Biochemist: A tyrosine on one of the target's helices is ringed by aromatic side chains from the starting minibinder. The target is a protein-arginine-phosphatase from Clostridiaceae.

Its sequence is: MKTILFVCTGNTCRSSMAESMMRKMLEEAGEKAKGIKVISAGTAAAKGQKASKHAIQVMQEKNIDLHGHRAAVLTEELVHQADLILTMTRNHKAQVLSMVPEAADKTFTLKEYAGRLGDDKEIIGEIEKLQGIIQKRKIEFYKKYEDEITQLRNQRKELMDRIRGIDDRIKELEHEMAKTVENEQREVIYLQDKLPSVDIMDPFGQPTWVYRECAKEIEEALKIIVRKITEN

The binder starts as: WYRRYLFMTWDDFFDLLDDFRDNFGLDFDFDRDDRDDFEYLDLDFDYEDDDDGRYSVRLYASPFGDDEVFVDIDIRPI

Structural biologist: That is target Tyr142, met by binder Tyr5, Phe7 and Phe70. The site also includes a target loop running from Thr43 to Ser52. The structures and binding effects are all predictions, and may be mistaken.

Biochemist: The first trial changes binder Tyr47 to Ala, in the second strand. What happens?

Structural biologist: Computed binding is about the same, so the start remains the running best. The tyrosine only grazes target Gln49 and alanine makes no lasting contact, so there seems little to lose.

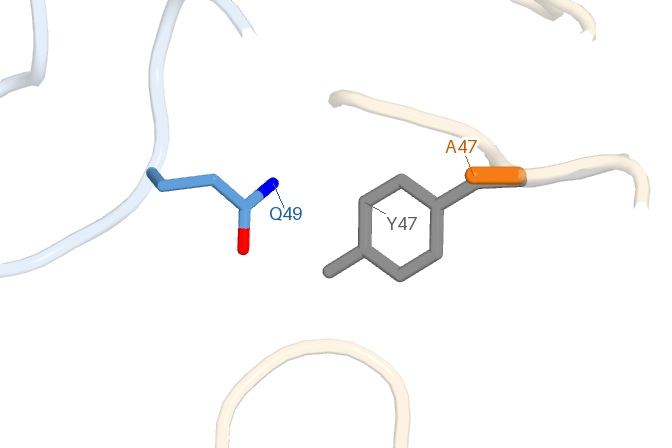
Tyr47 to Ala near target Gln49, with the old side chain gray, the new one orange and target residues blue. Only one of the repeated predictions is pictured each time, with dashes for its possible hydrogen bonds; the text follows the consensus of the predictions, so the two can differ.

Biochemist: What about Asp49 to Thr, in the same strand?

Structural biologist: It ranks better and becomes the running best. Aspartate has no steady partner, whereas threonine rests against target Gly48, and binder Tyr47 now meets target Ala46 and hydrogen-bonds to the Lys47 backbone. Threonine suits strands and may seat this one against the loop, although binder Asp15 loses its salt bridge to target Arg14.

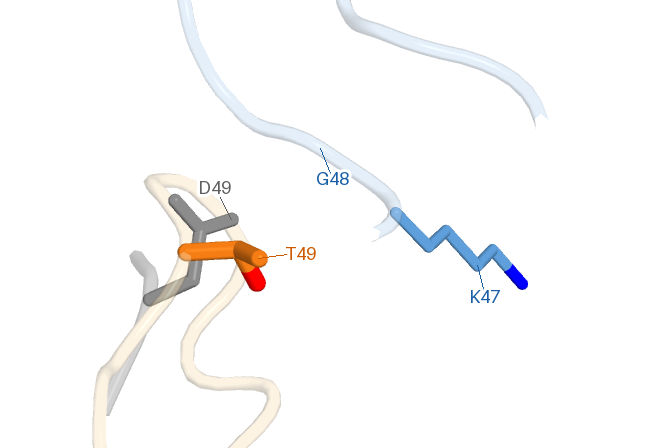
Asp49 to Thr, beside target Lys47 and Gly48.

Biochemist: And Arg4 to Ile, in the binder's first strand?

Structural biologist: Computed binding goes down sharply, so arginine stays. It hydrogen-bonds to the backbone of target Thr43 and Leu74 and lies against Met99. Isoleucine has neither the reach nor the donors, which may be why the variant cannot be placed reliably.

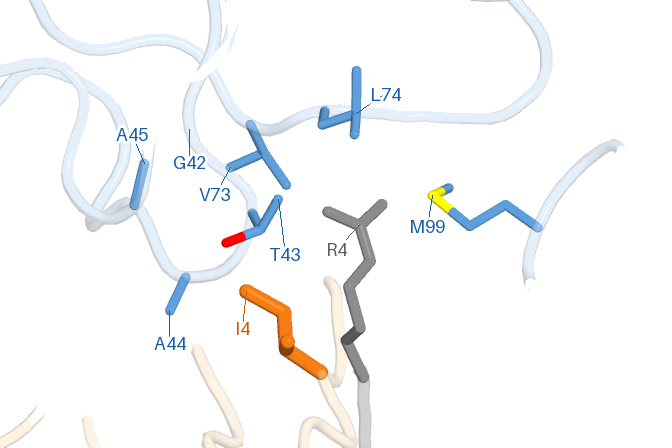
Arg4 to Ile, with target Thr43, Leu74 and Met99.

Biochemist: How does Tyr55 to Lys fare, in the binder's third strand?

Structural biologist: It ranks far worse and is dropped. Its position on the target is uncertain, yet the tyrosine only brushes target Lys47, so direct contacts do not explain the fall.

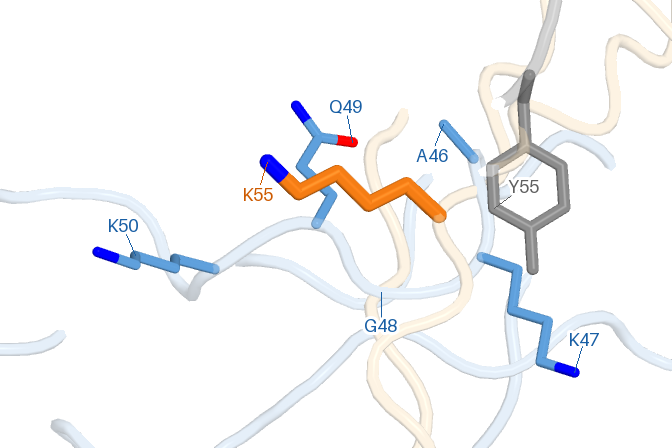
Tyr55 to Lys, overlaid on the earlier pose near target Lys47, Gln49 and Lys50.

Biochemist: What does Asn23 to Gln do in the binder's helix?

Structural biologist: This is expected to be a much weaker binder, so asparagine stays. Asparagine touches target Gln49 and hydrogen-bonds to the Lys50 backbone; the longer glutamine reaches Gly10 and bonds to Gln49 and the Ala44 backbone. Meanwhile binder Leu6 leaves target Thr43 and Ala44, and binder Phe7 loses its backbone bond to target Asn91. The new contacts seem to come at the first strand's expense.

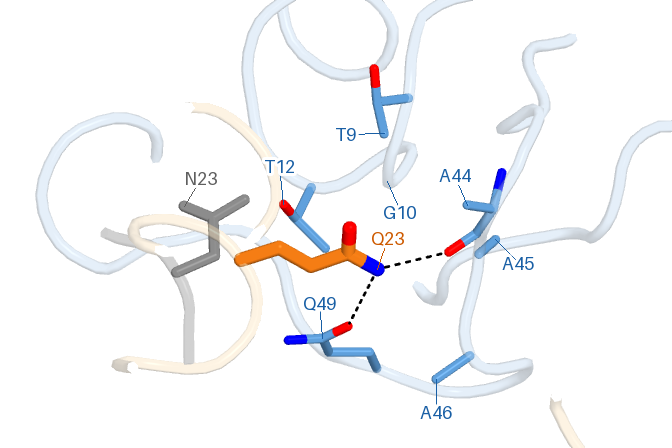
Asn23 to Gln near target Gly10, Ala44 and Gln49, with the old binder overlaid on the new pose.

Biochemist: And Asp19 to Leu, in that helix too?

Structural biologist: Computed binding goes down, and the change is not kept. Aspartate hydrogen-bonds to target Thr12 and, through its backbone, to Gln49. Leucine merely leans on Thr12, and binder Asn23 loses its bond to target Lys50. A bulky, greasy group may fit poorly among these polar partners.

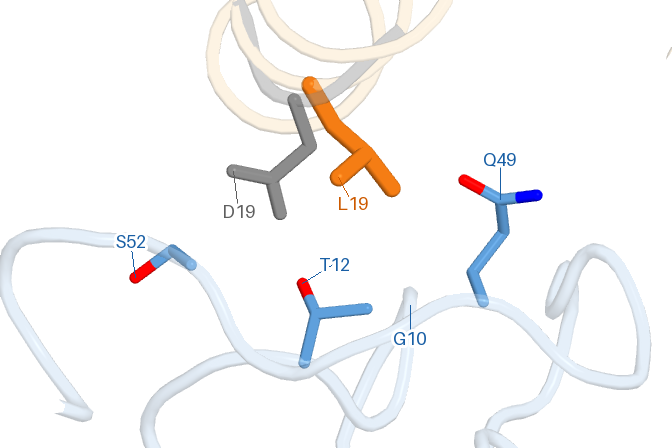
Asp19 to Leu, with target Thr12 and Gln49.

Biochemist: In the binder's first strand, what comes of Tyr5 to Asp?

Structural biologist: It ranks far worse, so tyrosine is retained. The ring lies against target Ile139, Tyr142 and Lys143 and hydrogen-bonds to Glu146. The variant has no dependable placement, plausibly because aspartate gives up that packing and brings a negative charge toward Glu146.

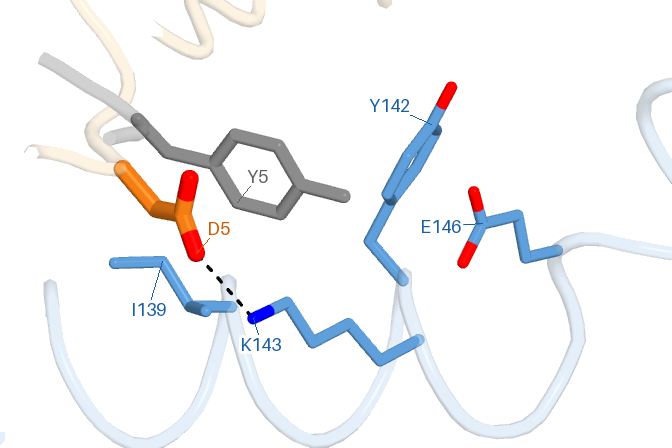
Tyr5 to Asp, with target Ile139, Tyr142, Lys143 and Glu146.

Biochemist: What about Phe70 to Ile, in the binder's fourth strand?

Structural biologist: Computed binding goes down steeply, and phenylalanine stays. It packs against target Tyr142, while the isoleucine variant finds no convincing fit. Being hydrophobic is apparently not enough; the ring's shape and reach probably matter.

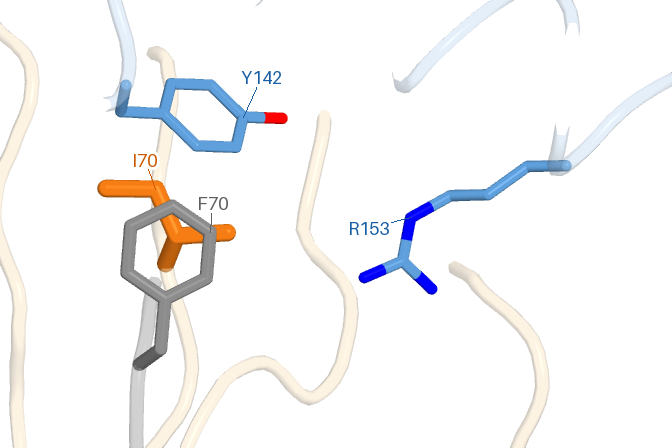
Phe70 to Ile, with target Tyr142 and Arg153.

Biochemist: Back in the binder's helix, how does Asp19 to Gly do?

Structural biologist: It ranks about level, leaving the running best as it is. Glycine loses the bond to target Thr12 but keeps the backbone bond to Gln49, and binder Leu16 regains target Ala44. The Thr12 bond thus looks dispensable, which suggests leucine's trouble lies in what it adds.

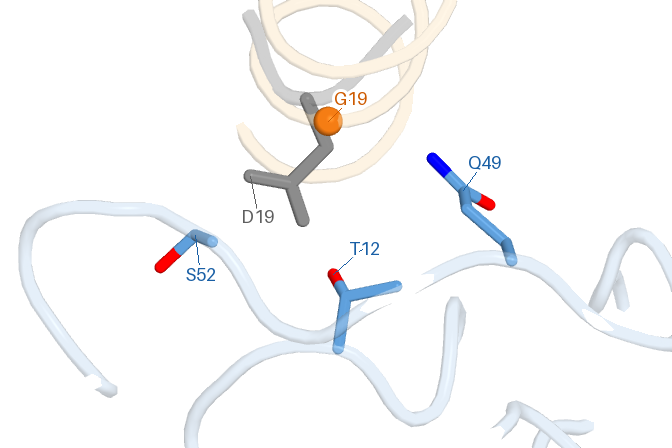
Asp19 to Gly, with target Thr12, Gln49 and Ser52.

Biochemist: And binder Tyr55 to Val?

Structural biologist: A much weaker binder is expected, so tyrosine stays again. As with lysine, no trustworthy arrangement emerges, and the faint touch on target Lys47 cannot account for that. Since both a charged and a strand-friendly hydrophobic replacement suffer, the ring may support the binder's own fold.

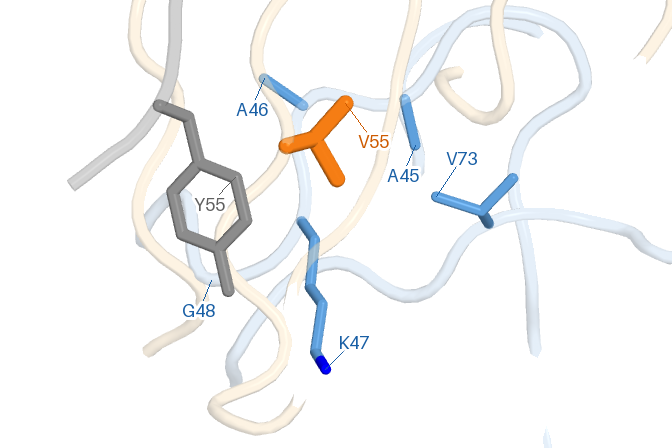
Tyr55 to Val, overlaid on the earlier pose near target Ala46, Lys47 and Gly48.

Biochemist: What happens with Phe20 to Trp, in the binder's helix?

Structural biologist: Computed binding goes up, and Trp20 joins Thr49 in the running best. Phenylalanine sits against target Ala46 and Gln49; tryptophan stays aromatic but offers a ring NH, which hydrogen-bonds to Gln49. That may help, as may a new salt bridge from binder Asp50 to target Lys50.

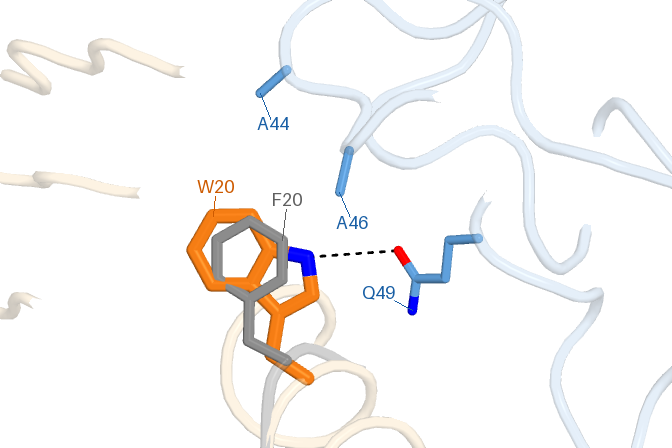
Phe20 to Trp, with target Ala44, Ala46 and Gln49.

Biochemist: How about Met8 to Ile, in the binder's first strand?

Structural biologist: Computed binding holds roughly steady, and methionine stays. It touches target Thr9, whereas isoleucine just skims Asn91 and Gln95. Binder Leu6 and Phe7 also lose contact with target Gln95, so these interactions appear to have some slack.

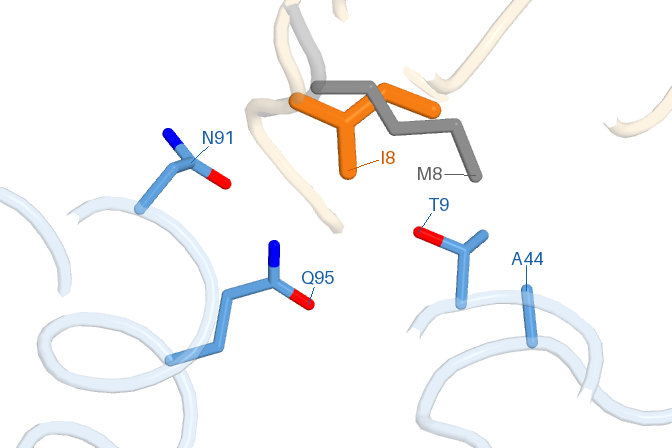
Met8 to Ile, with target Thr9, Asn91 and Gln95.

Biochemist: And Phe24 to Tyr, in the binder's helix?

Structural biologist: That ranks far worse and is set aside. Phenylalanine nestles against target Ala46 and Gln49, while the variant cannot be positioned with confidence. Perhaps the added hydroxyl finds neither room nor a partner against the loop.

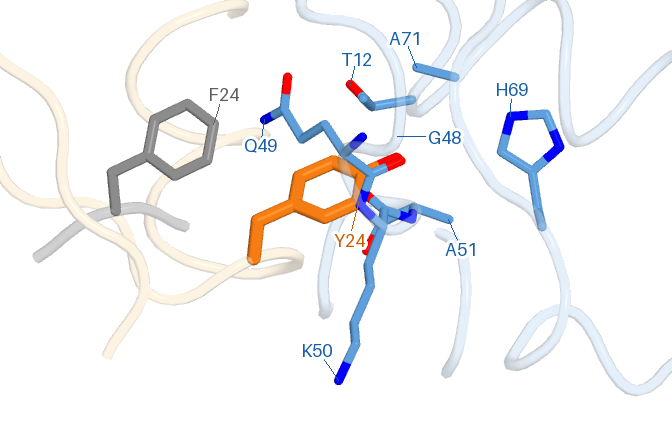
Phe24 to Tyr, overlaid on the earlier pose near target Gly48, Gln49 and Lys50.

Biochemist: What does Gly53 to Glu do, in the binder's third strand?

Structural biologist: It is expected to be a stronger binder and becomes the running best. Neither residue holds a contact with the target, though binder Phe64 now reaches target Tyr142. Replacing a flexible glycine might steady the strand, but the contacts leave the cause open.

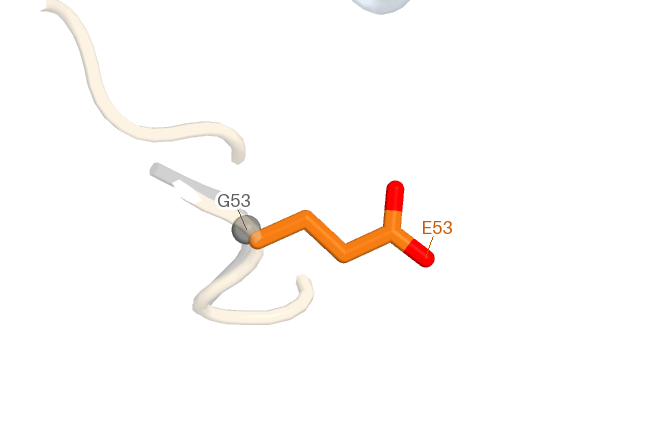
Gly53 to Glu, with no target residue near enough to draw.

Biochemist: And Tyr2 to Arg, in the binder's first strand?

Structural biologist: Computed binding goes down, so tyrosine remains. It covers target Ala44, Ala45 and Val73 and hydrogen-bonds to both alanines' backbones. Arginine makes no lasting contact, presumably because a flexible, charged chain suits this nonpolar patch poorly.

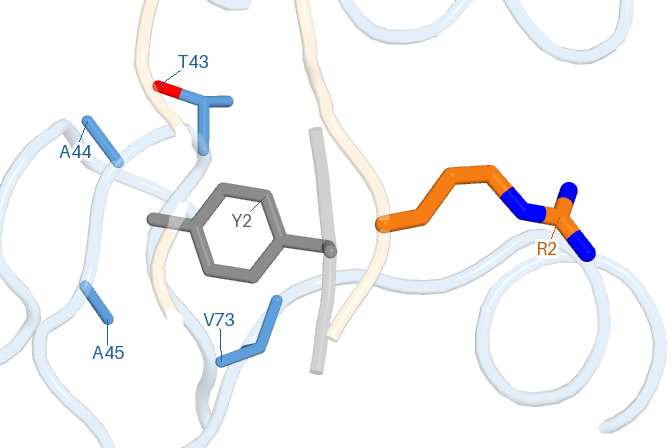
Tyr2 to Arg, with target Ala44, Ala45 and Val73.

Biochemist: Which design is best overall?

Structural biologist: The one carrying Asp49 to Thr, Phe20 to Trp and Gly53 to Glu. It ranks far better than the start, and its interface is predicted with confidence.

Its sequence is: WYRRYLFMTWDDFFDLLDDWRDNFGLDFDFDRDDRDDFEYLDLDFDYETDDDERYSVRLYASPFGDDEVFVDIDIRPI

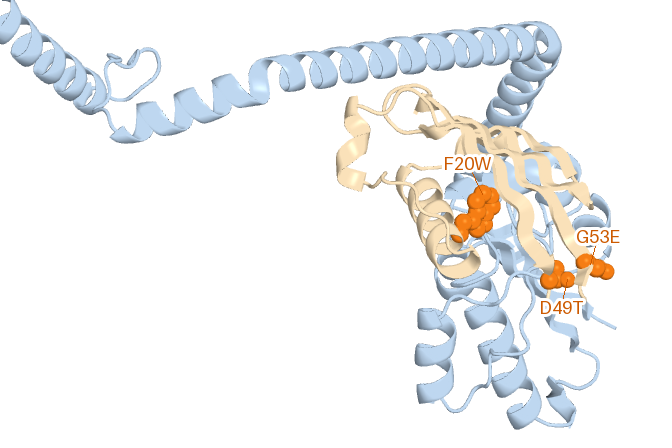
The final complex, target pale blue and binder pale orange, with side chains that differ from the start as orange spheres.

Biochemist: So what does this target want from a binder?

Structural biologist: The predictions favor aromatic rings around target Tyr142, notably binder Tyr5 and Phe70. They also favor a first strand that hydrogen-bonds to the target's loop backbone, through binder Tyr2 and the long Arg4. Near target Gly48 and Gln49, they prefer the binder to offer threonine at 49, a ring with a hydrogen-bond donor at 20, a short amide at 23 and a plain phenyl ring at 24. With little or no direct contact, binder Tyr55 and Glu53 are favored too.

They tolerate isoleucine at binder position 8 and glycine at 19. Alanine at 47 is neutral only as tried in the starting design, before that tyrosine engages the loop. They argue against leucine at 19, against the non-aromatic replacements at 2, 5, 55 and 70, against isoleucine at 4, and against even an extra methylene at 23 or a hydroxyl at 24.